The target is LolA, an outer-membrane lipoprotein carrier protein from Candidatus Pelagibacterales: MKKIFIVFFCFCFFFNNLKASEVINIINNFNKIENLSFSFKQNINDKEEKGNCIIEYPKKIYCLYENNKEKLLVSDGKSLVIKNQRINQYYIYPIEKTALNLILDKNFLISKIKETNVDLIDDKFYRFKFDESENSVNIFFDKTTLNIIGWQNIDIYQNLVITYLFDLKINLPLKKDQFKLPSIN

The starting design is a 69-residue minibinder: NLIPENIRNELFPSDEMLDQFEELLDKFLKDKGISPEEANFDDFVKWIKKNRPKAELSAESFKKFVEKQ

Folding the sequences together gives this model.
Amino acid sequence: MKKIFIVFFCFCFFFNNLKASEVINIINNFNKIENLSFSFKQNINDKEEKGNCIIEYPKKIYCLYENNKEKLLVSDGKSLVIKNQRINQYYIYPIEKTALNLILDKNFLISKIKETNVDLIDDKFYRFKFDESENSVNIFFDKTTLNIIGWQNIDIYQNLVITYLFDLKINLPLKKDQFKLPSIN
Amino acid sequence: NLIPENIRNELFPSDEMLDQFEELLDKFLKDKGISPEEANFDDFVKWIKKNRPKAELSAESFKKFVEKQ
Repeated sequence: MKKIFIVFFCFCFFFNNLKASEVINIINNFNKIENLSFSFKQNINDKEEKGNCIIEYPKKIYCLYENNKEKLLVSDGKSLVIKNQRINQYYIYPIEKTALNLILDKNFLISKIKETNVDLIDDKFYRFKFDESENSVNIFFDKTTLNIIGWQNIDIYQNLVITYLFDLKINLPLKKDQFKLPSIN
Repeated sequence: NLIPENIRNELFPSDEMLDQFEELLDKFLKDKGISPEEANFDDFVKWIKKNRPKAELSAESFKKFVEKQ
């Protein structure tokens, strides 16, 4: 009986170490990423948007949307500018006042990953679910590469938003003015 | 103007959000019997939450979307 109990206790300890090791590997990989380039597809109510983004941590992003809708999203680390040519309008926000700030803050995401249980989905994705302010978010990492592969959120209209990232390139050289805010005139 | 507030609160602002804004604002104003000048964002958001079903996060729906790509 004591030997069986010892084997069972070691087995439980071994499983806990496996989960901790995978989370540590995700965090270590994430810490090495200074910049990230990717294509995205986003689905809301069976309507899709596509684009390409470059992120430089912390809080810098440049996204250009496809298909003759020249929607541009840029943060220089302090301000977020969203220019939508459909309505010939632009919007400027302090980056810390936006929900986008959540995915652009590497240290914040790492802290949430450390506090949240990891789930393995279909032996393909690691999923972390957390609540931040009024938002409930799923964040997904690829099991093989350990890179972020997408997220889900609920928008203010209460729709499910699915964002899938692909064609990732990590730590490429960037232009000096890559994150310069667009002209507002 | 309510557009700047809903854009700030989105993780990744979308053209669908802009299309829904006009439709939902018209319904909100009609339901409340108010003019656009009387509308405020907090009341609009509360009305949305009361009058629309909330979707749920689903790892299965993410998986299905990725597989379709």

The site is mostly strands. The binder's first helix and following loop lie along LolA's Tyr91, Tyr93 and Phe40, its middle helices surround LolA's Tyr157, and its fourth helix covers LolA's Phe125 and Ile162. Every structure and outcome here is an in silico prediction, with nothing measured. Each round modifies the parent, the best design so far.

## Round 1: Positions 17 and 62

What do M17Q and F62W do together? The pair outperforms the starting design in silico. In helix 2, Gln17 keeps methionine's contact with LolA's Tyr157, reaches its Ile44 and hydrogen-bonds to its Asp155. In helix 4, the larger Trp62 retains the target patch around Phe140 and Ile162 and adds Tyr164. Either could help, and both enter the parent.

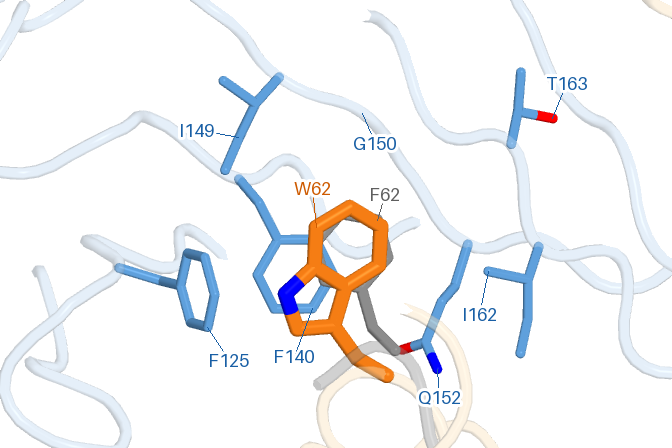
F62W beside LolA's Phe125, Phe140 and Ile162, with the old side chain gray, the new orange and the target blue. Dashes in these pictures mark polar contacts in a single prediction; the description keeps to bonds found in a majority of the models.

## Round 2: Positions 4 and 13

How about replacing two prolines, with P4F and P13D? Predicted binding weakens greatly. Phe4, in helix 1, loses proline's hold on LolA's Tyr91 and Tyr93. The loop residue Asp13 gains contacts, but sets a charge against LolA's greasy Ile82. Losing proline's rigidity may also matter.

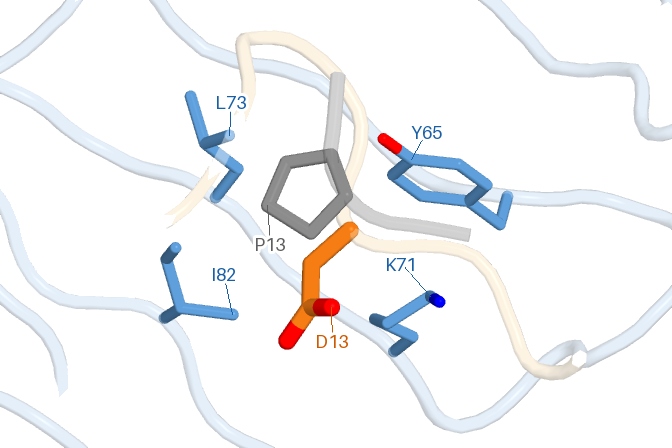
P13D with LolA's Tyr65, Lys71 and Ile82.

## Round 3: Positions 21, 24 and 48

Can helices 2 and 3 take F21H, L24V and I48Y? This variant underperforms badly in silico. All three positions still touch LolA's Tyr157, and His21 adds a hydrogen bond to it. These contacts don't explain the drop, though the binder's own packing may suffer.

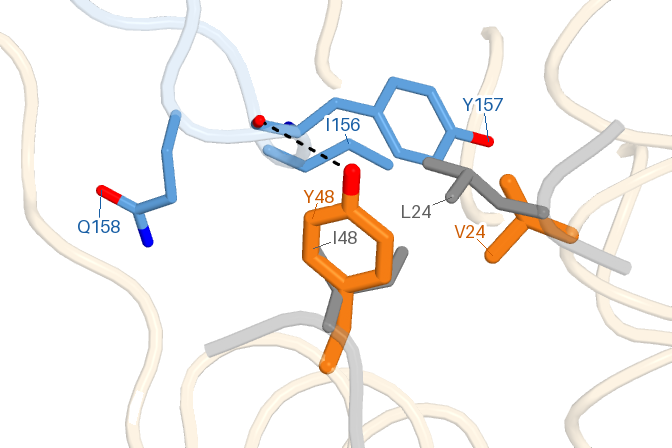
I48Y and L24V around LolA's Tyr157.

## Round 4: Positions 14, 62 and 67

What follows from S14G, W62I and E67R? They are predicted to weaken binding. Ile62 touches only LolA's Ile121 and Phe140, abandoning most of tryptophan's patch, a plausible cost. Arg67 removes a like-charge pairing with LolA's Asp122 but finds no lasting partner, while loop position 14 stays peripheral.

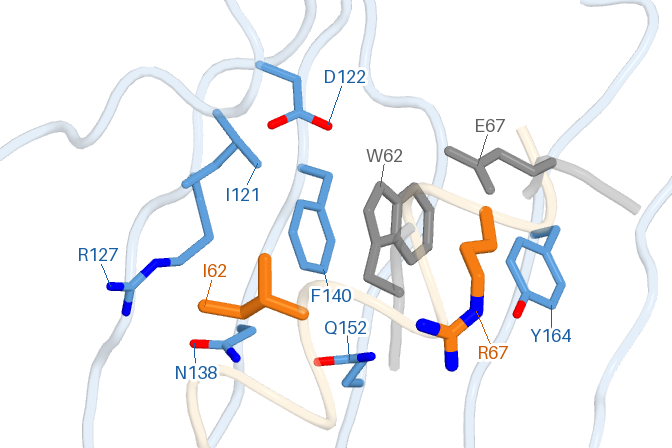
W62I and E67R near LolA's Ile121, Asp122 and Phe140.

## Round 5: Positions 8 and 20

How do R8H and Q20F fare? They underperform in silico. The shorter His8, in helix 1, loses arginine's hydrogen bond to the backbone of LolA's Lys97. Phe20, in helix 2, gains packing but cannot make glutamine's hydrogen bond to LolA's Asn159. The lost polar links may outweigh the added surface.

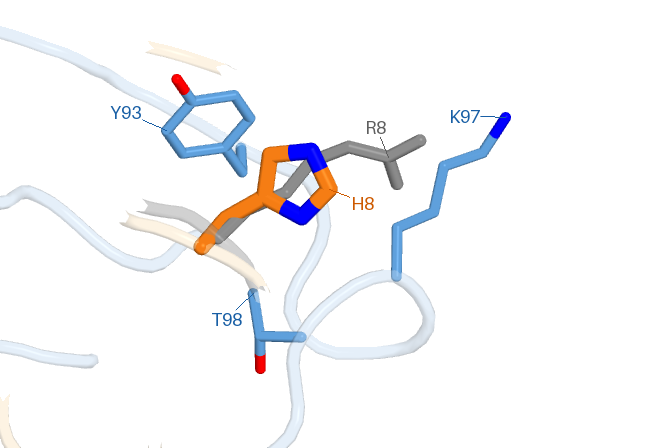
R8H beside LolA's Tyr93, Lys97 and Thr98.

## Round 6: Positions 4, 49 and 59

What changes with P4L, K49R and A59L? Predicted binding is about level, so the parent stays. Leu4 keeps LolA's Tyr91 but loses the backbone bond to its Tyr93. Arg49, in helix 3, preserves the salt bridge to LolA's Glu134, and Leu59, in helix 4, adds the target's Phe140. Small effects may cancel.

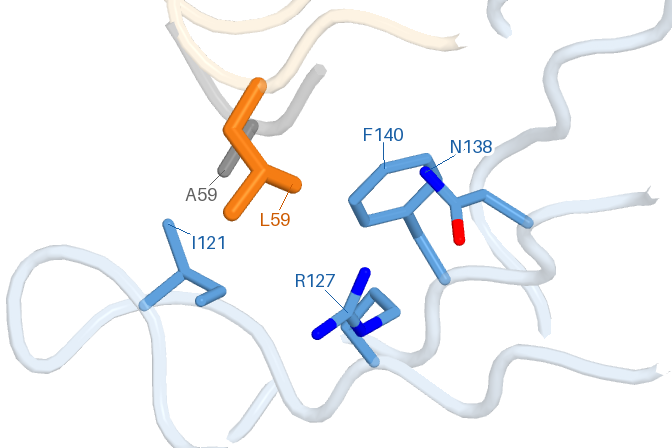
A59L near LolA's Ile121 and Phe140.

## Round 7: Positions 12, 20 and 62

Where do F12Y, Q20V and W62Y lead? They are predicted to weaken binding sharply. The binder's loop residue Phe12 fills a hydrophobic target pocket including Phe38, Phe40, Leu100 and Trp151. Tyr12 leaves it for LolA's Tyr91 and Tyr157, perhaps because a hydroxyl is costly to bury. Val20 also loses the bond to LolA's Asn159, while Tyr62 keeps most of its patch.

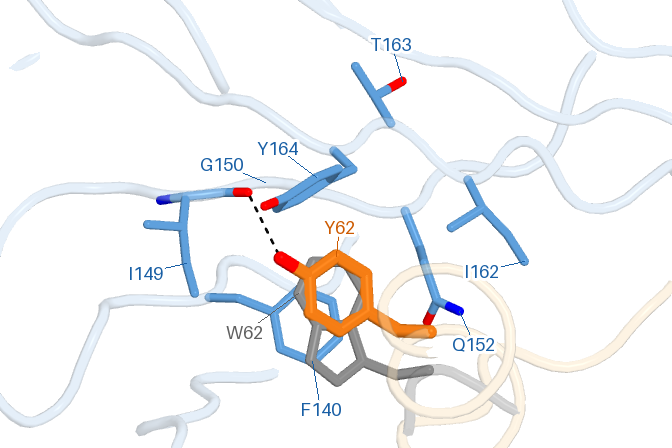
W62Y among LolA's Phe140, Ile149 and Tyr164.

## Round 8: Positions 7, 10 and 11

What happens with I7V, E10Y and L11P? The trio underperforms in silico. The smaller Val7 slips off LolA's Ile82 and Tyr91, and Pro11 trades the target's Ala99, Ile103 and Trp151 for Thr98. Tyr10 removes a charge near LolA's Asp155 and hydrogen-bonds to its Tyr157, apparently too little to offset the lost hydrophobic packing.

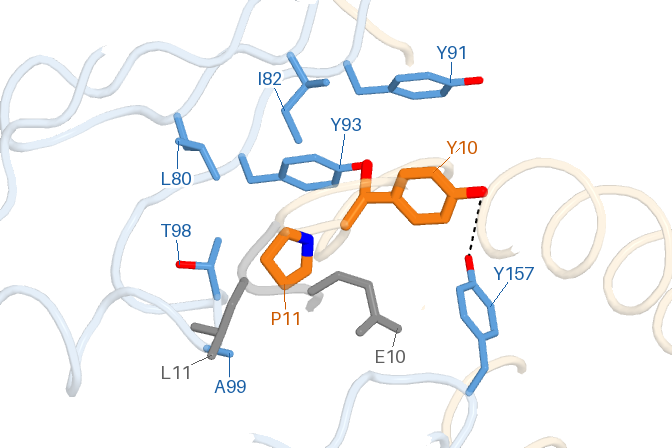
L11P and E10Y near LolA's Tyr93, Thr98 and Tyr157.

## Round 9: Positions 16, 17 and 65

And E16D, Q17A and F65Q? Binding is predicted to weaken. Asp16 loses glutamate's salt bridge to LolA's Lys47 and hydrogen bond to its Asn45. Ala17 cannot bond to the target's Asp155, and Gln65, in helix 4, retains only the target's Ile162. Each smaller side chain gives something up, so the cost may be shared.

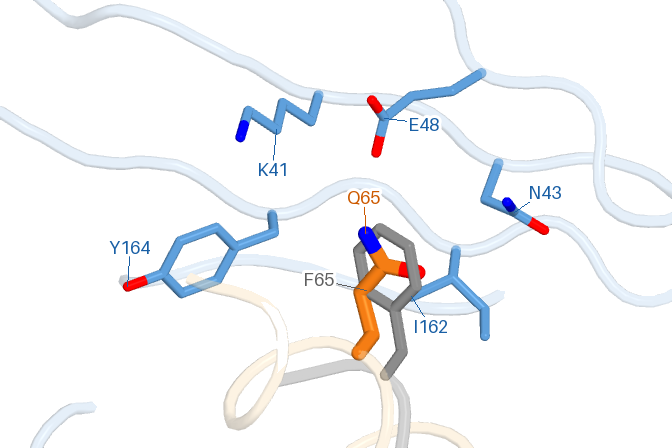
F65Q beside LolA's Asn43, Ile162 and Tyr164.

## Round 10: Positions 8, 49 and 55

How does the binder respond to R8Q, K49T and A55Y? It underperforms the parent by a wide margin in silico. Gln8 preserves arginine's contacts, making it the less likely cause. Thr49 loses the salt bridge to LolA's Glu134. Bulky Tyr55 loses alanine's backbone bond to LolA's Gln158, suggesting that this loop has little room.

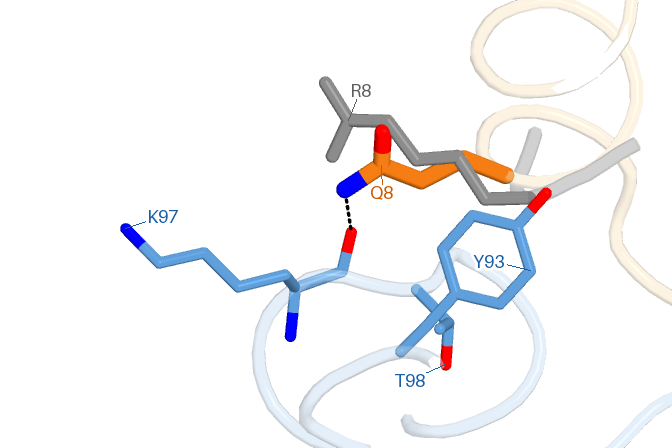
R8Q alongside LolA's Tyr93, Lys97 and Thr98.

## Round 11: Positions 21 and 62

What about F21L with the reversion W62F? In silico they roughly match the parent, which is retained. Leu21 still rests against LolA's Tyr157, and Phe62 gives up only the target's Tyr164. Tryptophan therefore seems dispensable, and Gln17 may have mattered in round 1, although neither round isolates a replacement.

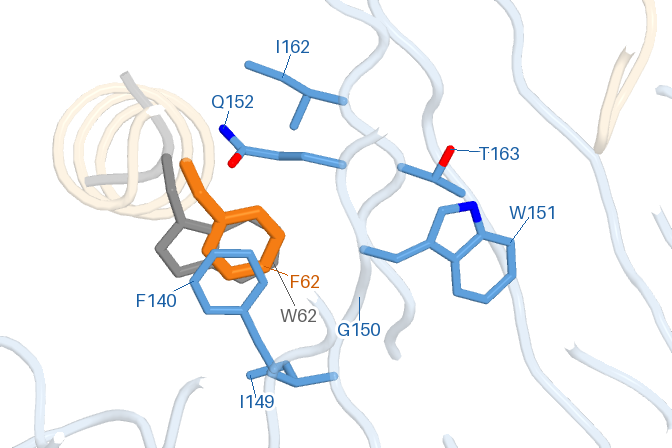
W62F among LolA's Phe140, Ile149 and Ile162.

## Round 12: Positions 16 and 18

What do E16P and L18M bring to helix 2? They are predicted to weaken binding. Pro16 loses the salt bridge to LolA's Lys47 and the hydrogen bond to its Asn45. Met18 moves from the target's Arg86 and Ile87 to Tyr91. The whole binder shifts, so the cause may extend beyond these contacts.

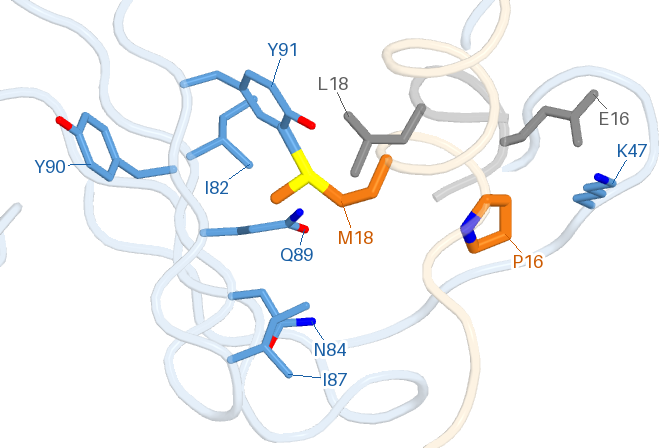
E16P and L18M near LolA's Lys47, Ile87 and Tyr91.

## Round 13: Positions 8, 15 and 66

How do R8K, D15V and V66F compare with the parent? They underperform it in silico. Lys8 loses the bond to the backbone of LolA's Lys97. Val15, in helix 2, avoids repelling LolA's Glu49 but forfeits the salt bridge to its Lys71. Phe66, in helix 4, adds the target's Ile149, seemingly insufficient compensation.

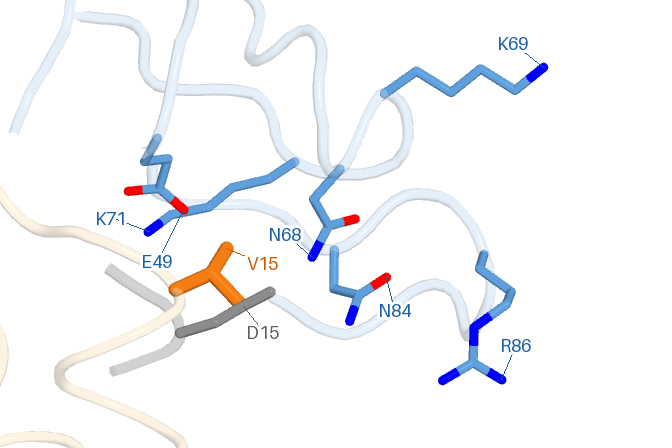
D15V near LolA's Glu49, Lys71 and Arg86.

## Round 14: Positions 7, 11 and 67

What comes of I7L, L11I and E67L? Together they are predicted to strengthen binding. Leu7 adds LolA's Ile87 and Ile11 adds its Leu100, both keeping their earlier partners. Leu67 removes the negative charge near LolA's Asp122 and packs against its Phe125. Closer hydrophobic fit and less repulsion are plausible reasons, and all three join the parent.

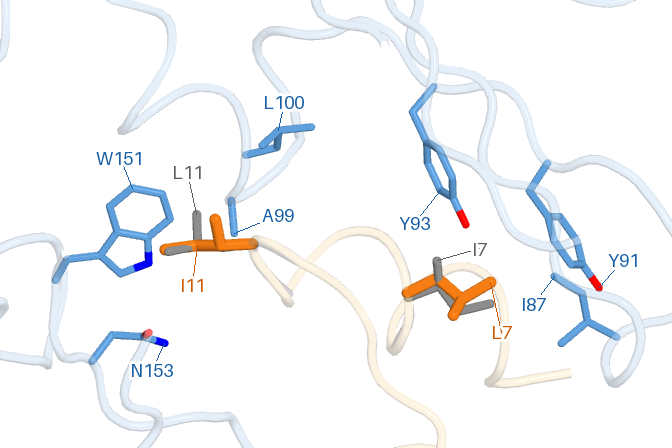
L11I and I7L near LolA's Ile87, Tyr91, Leu100 and Trp151.

## Round 15: Positions 13, 21 and 57

Where do P13V, F21H and L57Q leave the design? It underperforms the new parent in silico. Val13 exchanges a backbone bond to LolA's Tyr65 for one to its Lys71 and loses its Leu73. His21 again bonds to the target's Tyr157. The loop residue Gln57 gains hydrogen bonds but stops packing against LolA's Lys129, Val137 and Asn138, possibly a poor trade.

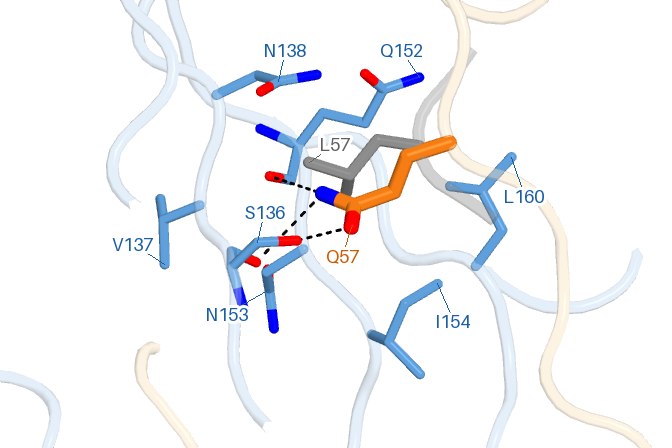
L57Q beside LolA's Ser136, Gln152 and Ile154.

## Round 16: Positions 49 and 58

What difference do K49R and S58T make? Predicted binding hardly moves, and the parent stands. Arg49 keeps the salt bridge to LolA's Glu134, and the loop residue Thr58 keeps a backbone bond to its Gln152. Both replacements conserve the chemistry, consistent with the level result.

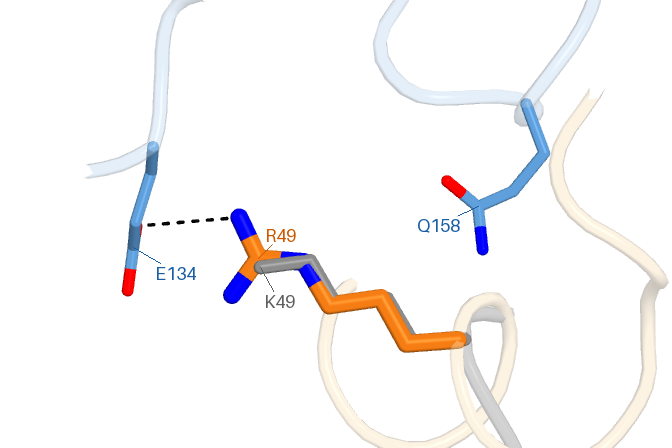
K49R with LolA's Glu134 and Gln158.

## What LolA wants from a binder

The best design comes from round 14, carries I7L, L11I, M17Q, F62W and E67L, and far outperforms the start in silico: NLIPENLRNEIFPSDEQLDQFEELLDKFLKDKGISPEEANFDDFVKWIKKNRPKAELSAESWKKFVLKQ

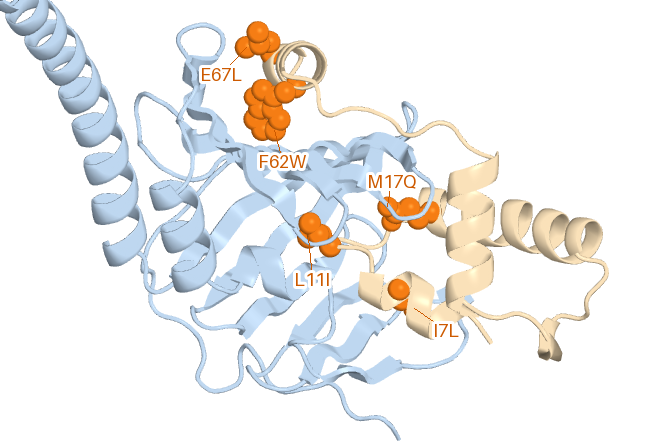
The final complex, with LolA pale blue, the binder pale orange and changed side chains as orange spheres.

Since replacements always come in groups, individual preferences are inferences. The predictions favor a hydrophobic anchor of binder Leu7, Ile11 and Phe12, and a second built on tryptophan or phenylalanine at 62, with Phe65 and Leu67. They favor leucine at 57 and nonpolar residues at 21, 24 and 48 around LolA's Tyr157.

Among the binder's polar residues, they favor Arg8, Gln17 and Gln20 for hydrogen bonds, Asp15 and Glu16 facing target lysines, and lysine or arginine at 49 facing LolA's Glu134. They argue against a hydroxyl on the ring at 12, proline at 11 or 16, bulk at 55, and smaller side chains at 7, 16, 17 or 65 that surrender existing contacts.